Interviewer: The target is RNA polymerase, sigma-24 subunit, ECF subfamily.

Its sequence is: MTIGLPHIQQGIHAGNEQCLAELYKLFSKRLHHFARVITRSPEVAEEIVEDVLVKLWSNRHRINEVENLTVYLYVAVKNRALNAISQKASDLIRAPFDDLDIETGQLAADPYNLLVTAEMMKRMHQAVENLPPRCKMIFKLVREDGLKHREVAEILNISLNTVDVQMAIAIKKICTELQVSKVTVKTASSRKL

The starting minibinder is: MSIEEKYIAKFNEYAPGRASKEIAFDFLLDMYRISVRADEMTDEELESAGEELLEKYKRKIDQ

Designer: All structures and binding effects here are computed predictions rather than experimental measurements.

Interviewer: The first round makes the binder replacements E4R/L29I. What happens?

Designer: Predicted binding is reduced, so the starting design remains the template, our running best. Binder L29 rests against target M124, R143 and I171, while isoleucine loses I171, perhaps because it branches closer to the backbone. Binder position 4 also loses a faint contact with target M121, so either replacement could contribute.

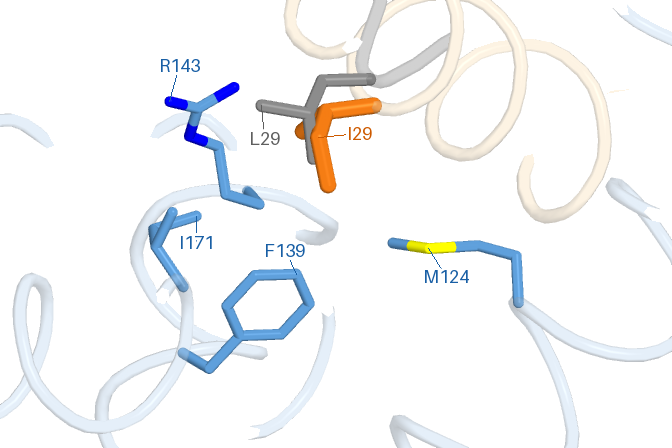
L29I is shown with the old side chain gray, the new one orange, and target M124, F139, R143 and I171 blue. Here and below, any dashes link polar atoms that lie close in one sampled model; the description keeps to bonds found in a majority of the models.

Interviewer: What about E22Q/R37W?

Designer: Predicted affinity increases, and both enter the template. Binder Q22 gains contact with target V183 and hydrogen bonds to T184. Binder W37 keeps a hydrogen bond to the target's E144 backbone and lies against K29, R30, H33 and E144. Removing arginine probably also relieves repulsion from target R30.

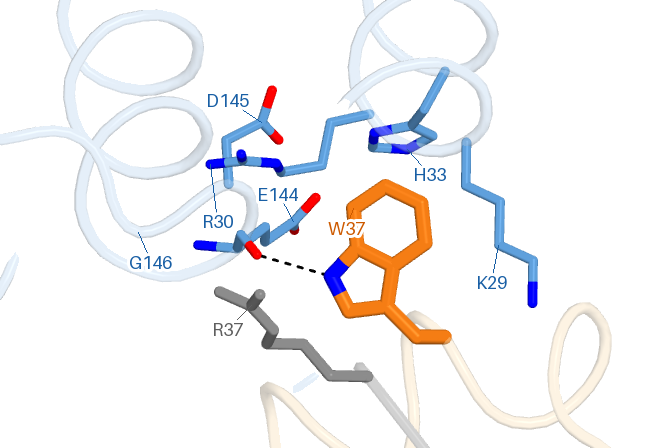
R37W is shown with target K29, R30, H33 and E144.

Interviewer: How does K21Y/Q22E/Y32H fare?

Designer: Predicted binding is essentially unchanged, and the template stays. Binder E22 loses target V183 and T184, while Y21 trades target Y112 and S181 for L107, A109 and L114. The smaller binder H32 gives up target M121 and F139 but adds a hydrogen bond to H125. Gains and losses may cancel.

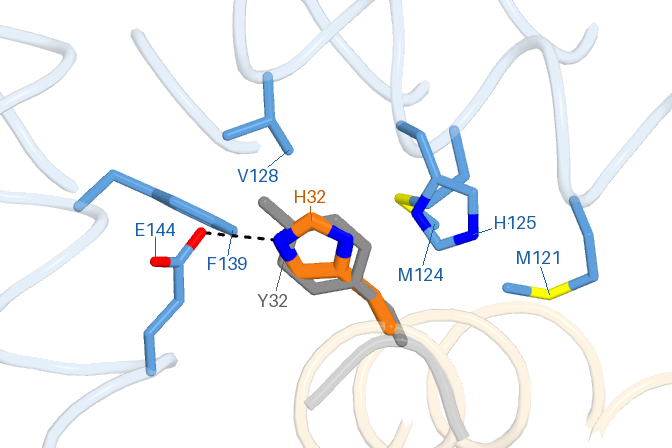
Y32H is shown with target M121, M124, H125, V128, F139 and E144.

Interviewer: And E5Q/F27D?

Designer: The pair is predicted to be harmful and is dropped. Binder F27, on helix 2, covers target V116, whereas aspartate finds no lasting partner, and the binder shifts on the target. Position 5 grazes target A118 either way, so placing a charge at a hydrophobic contact is the likelier cause.

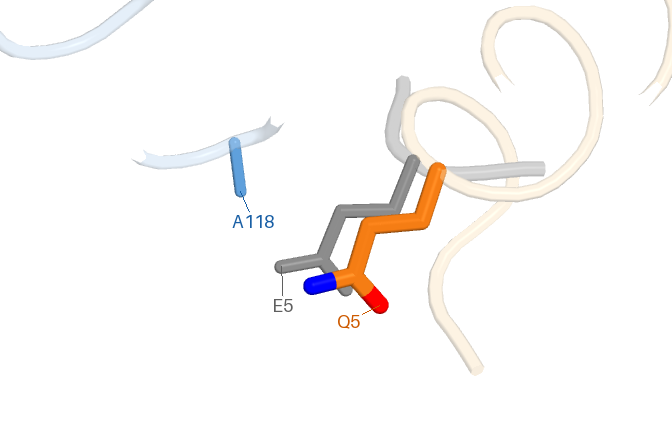
E5Q is shown with target A118.

Interviewer: What does F25M/W37F/K60S do?

Designer: Predicted affinity decreases sharply, so the template holds. Binder M25 keeps target C175 and picks up L178, but loses I171, I174 and V183. Binder F37 retains only target E144, without the hydrogen bond, and the binder changes position. Weakening two aromatic anchors together plausibly explains this, since position 60, on helix 3, has no stable target contact.

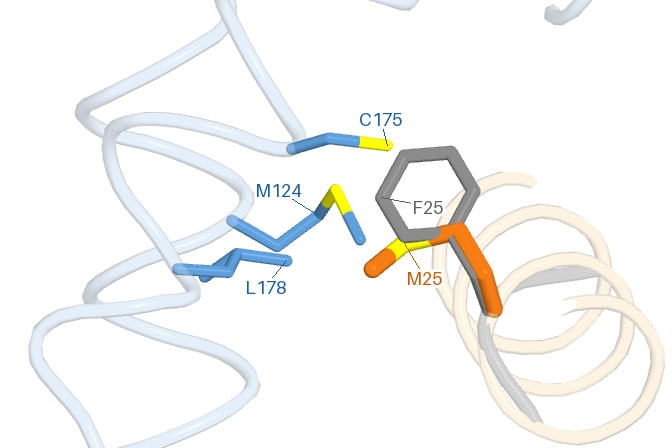
F25M is shown with target M124, C175 and L178, the old binder overlaid on the new pose.

Interviewer: What comes of W37D/E45Y?

Designer: It is expected to reduce affinity, and neither is kept. Binder D37 loses the tryptophan's hold on target K29, R30, H33 and E144. A short, acidic side chain seems poorly suited to spanning that patch. Binder position 45, on helix 3, stays out of the interface.

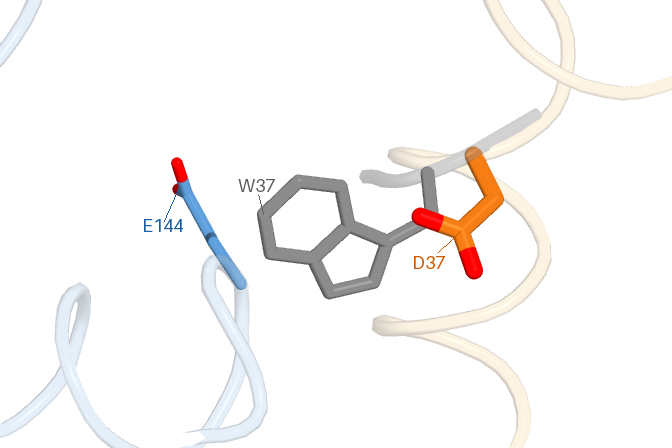
W37D is shown with target E144, the old binder overlaid on the new pose.

Interviewer: And the round with S20D/K21N?

Designer: Predicted binding is improved, and both are carried forward. Binder K21 leans on target Y112 and S181, whereas N21 hydrogen-bonds to the backbone of N113, L114 and S181. A short amide seems well matched to these target loops. Binder D20, itself in a loop, only brushes target P111 and Y112, but its share cannot be separated.

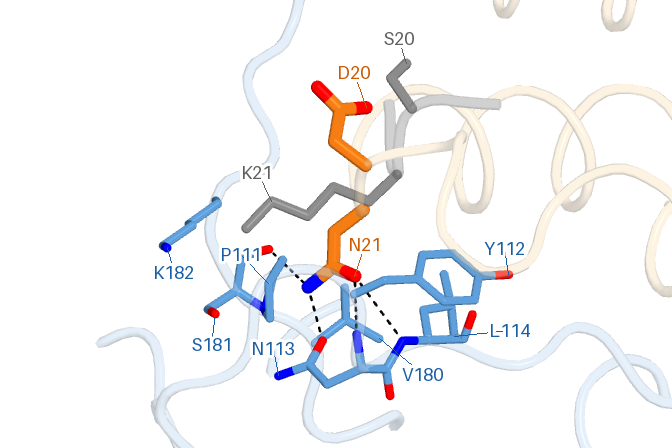
S20D/K21N is shown with target P111, Y112, N113, L114 and S181.

Interviewer: How about F27W/R33M?

Designer: This is predicted to be damaging, so the template stands. Binder W27 still meets target V116. Binder M33 stays against target R143 and E144 but cannot donate arginine's hydrogen bond to the E144 backbone. That loss may matter, as may the extra bulk at position 27.

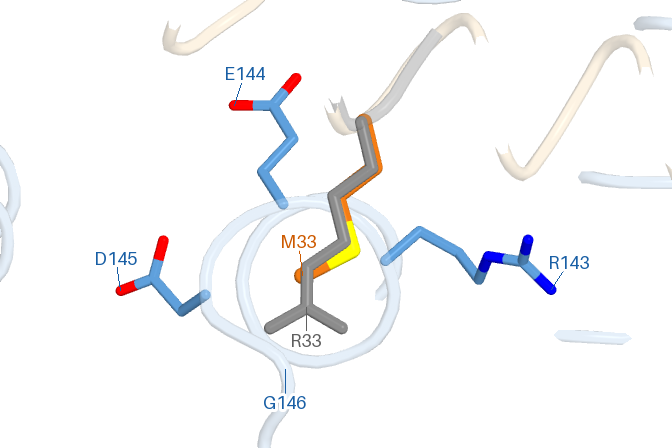
R33M is shown with target R143, E144, D145 and G146.

Interviewer: What follows from F11M/P16S?

Designer: The pair is predicted to be harmless, though it is not adopted. Binder position 11, on helix 1, loses target V116, suggesting that this contact is dispensable. Neither proline nor serine at loop position 16 engages the target steadily here.

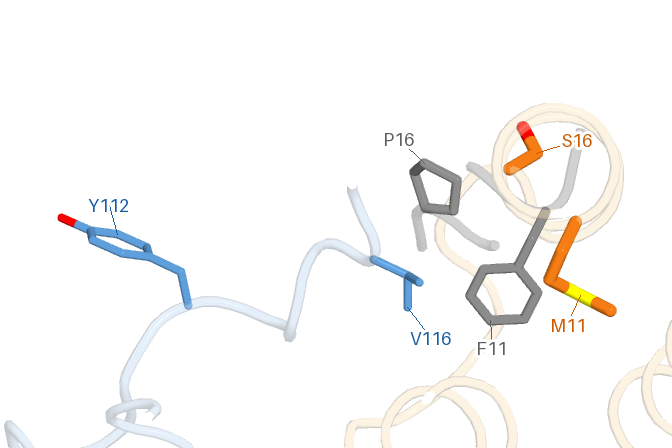
F11M/P16S is shown with target Y112 and V116.

Interviewer: What is the effect of S2T/I8M/D26E?

Designer: It is expected to enhance affinity, and all three join the template. Binder M8, on helix 1, keeps target V116 and T117 and also reaches M121, as a longer, flexible hydrophobic chain might. Binder E5 and A15 gain contacts too, while F25 and L29 lose target M124. Positions 2 and 26 have no lasting target partners, which points toward M8 without isolating it.

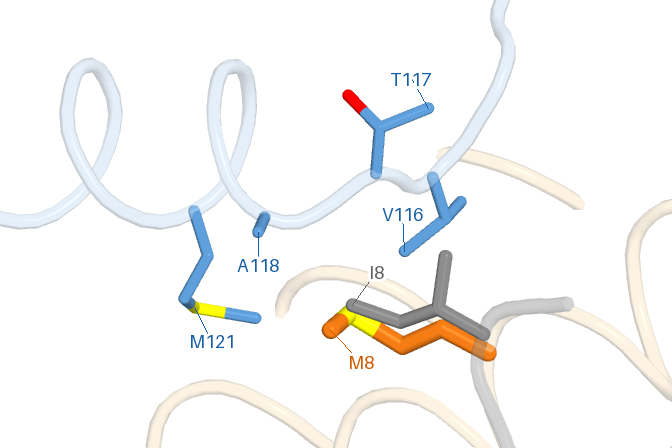
I8M is shown with target V116, T117, A118 and M121.

Interviewer: And N12I/L29I?

Designer: Predicted affinity decreases, and both are discarded. Binder N12 touches target L115 and V116 and hydrogen-bonds to the V116 backbone, while isoleucine merely skims T117. Binder I29 keeps target R143 but loses F139 and I171. Both rounds containing L29I thus lose ground, although each includes another replacement.

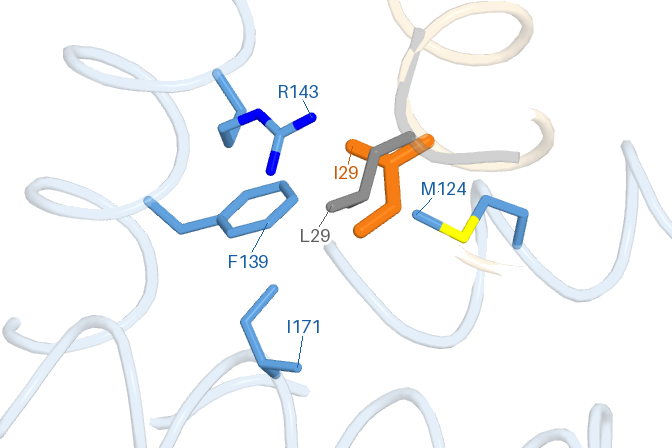
L29I is shown with target M124, F139, R143 and I171, the old binder overlaid on the new pose.

Interviewer: How does F27Y/E40R compare?

Designer: It is predicted to be tolerated, without displacing the template. Binder Y27 preserves the ring contact with target V116. Binder R40 gives up a salt bridge to target K29 but remains against it, with a backbone hydrogen bond. That salt bridge appears optional.

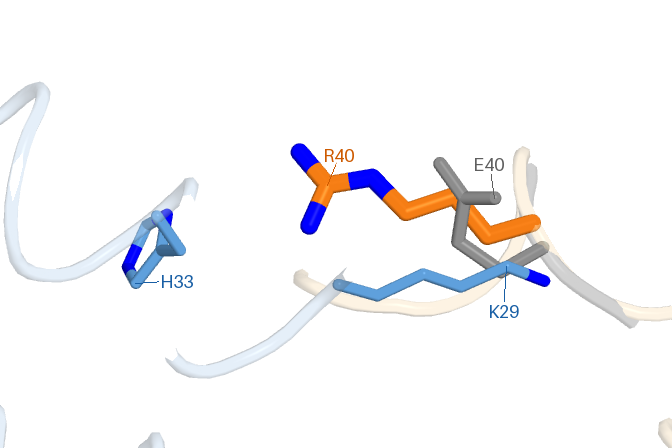
E40R is shown with target K29 and H33.

Interviewer: What happens with F25M/L28A/Y32E?

Designer: Predicted binding is greatly reduced, and none is retained. All three sit on binder helix 2. M25 loses target L114 and I171 while gaining L178, and A28 loses target M121. E32 loses target V128 and F139 and replaces a hydrogen bond to E144 with a nearby like charge. Thinner hydrophobic packing and repulsion probably both contribute.

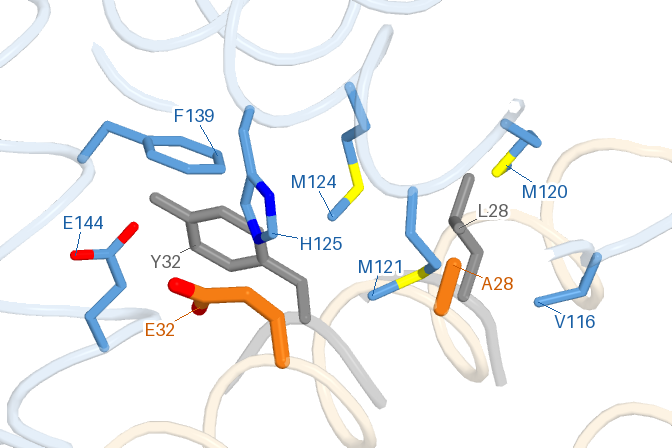
L28A/Y32E is shown with target V116, M120, M121, M124, H125, F139 and E144.

Interviewer: What about P16G/N21Q/L29N?

Designer: These are predicted to be harmful together, leaving the template in place. Binder P16 now touches target Y112, which glycine does not. The longer Q21 moves its hydrogen bonds from target P111, N113 and L114 to the backbone of D110 and S181. Binder N29 only grazes leucine's partners, target F139, R143 and I171, and may be too polar for that largely hydrophobic site.

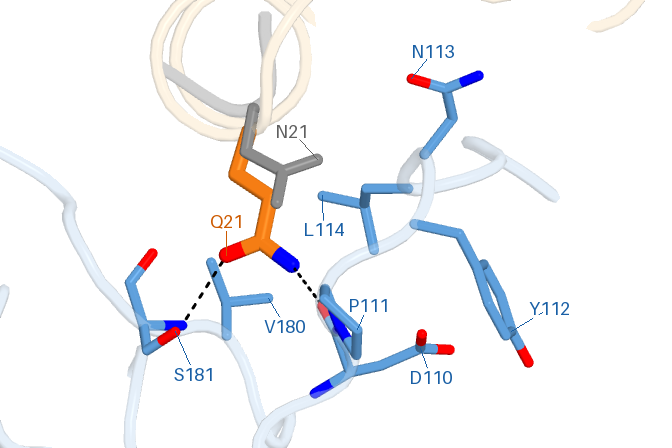
N21Q is shown with target D110, P111, N113, L114, V180 and S181.

Interviewer: And E5L/A19K?

Designer: Predicted binding is about unchanged, so neither is taken up. Binder L5 meets target A118 just as glutamate does, and loop position 19 loses only a glancing contact with target Y112. Nearby contacts rearrange with no evident net benefit.

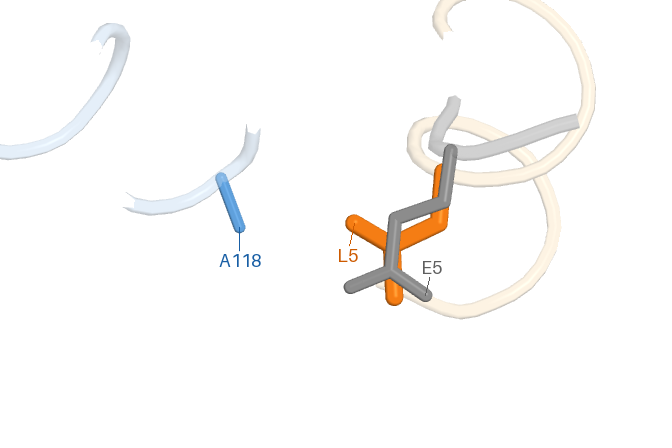
E5L is shown with target A118.

Interviewer: How does L28F/R33G/E40D turn out?

Designer: It is expected to reduce affinity and is set aside. Binder F28 adds target L178, although neighbouring F25 loses target I174. Binder D40 preserves the salt bridge with target K29. Binder G33 loses target E144 and scarcely reaches R143. Glycine may also loosen helix 2, but crowding by F28 remains possible.

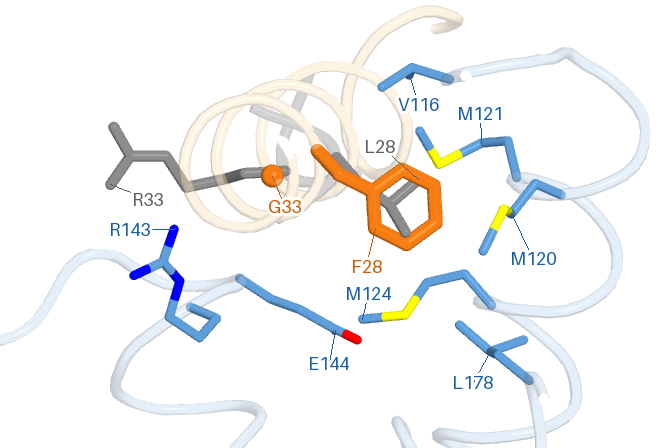
L28F/R33G is shown with target V116, M120, M121, M124, R143, E144 and L178.

Interviewer: Which design is best overall?

Designer: The template carrying S2T/I8M/S20D/K21N/E22Q/D26E/R37W. Its predicted binding is greatly improved over the start, and its interface is modelled with confidence.

Its sequence is: MTIEEKYMAKFNEYAPGRADNQIAFEFLLDMYRISVWADEMTDEELESAGEELLEKYKRKIDQ

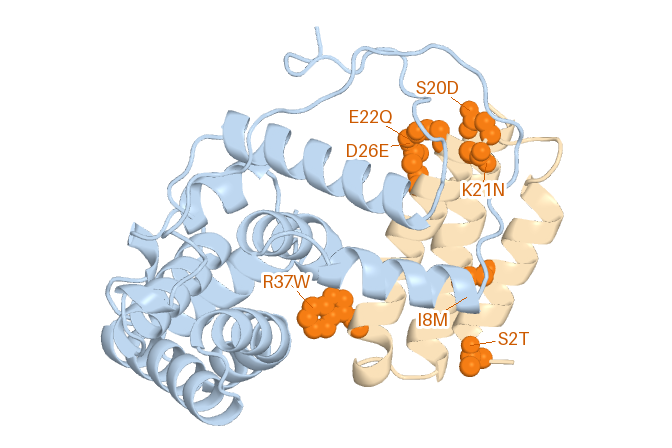
The final complex is shown with the target pale blue, the binder pale orange, and side chains that differ from the start as orange spheres.

Interviewer: What does this target want from a binder?

Designer: The predictions favor a hydrophobic face on binder helix 2, though the replacements come in groups, so individual preferences are inferences. That face sets F25 against target L114, I171, I174 and C175, L28 against target V116, M120, M121 and M124, and L29 against target F139, R143 and I171. Further along, they favor rings that can hydrogen-bond to target E144: tyrosine or perhaps histidine at binder position 32, and tryptophan at 37, with arginine retained at 33.

Around target V116, the favored binder residues are methionine at 8 and phenylalanine or tyrosine at 27, with asparagines at 12 and 21 bonding to the target's loop backbone. Binder positions 5, 11 and 40 appear more forgiving.

The predictions argue against acidic residues at binder positions 27, 32 and 37, against shrinking the side chains at 25, 28, 33 and 37, and against isoleucine or asparagine at 29.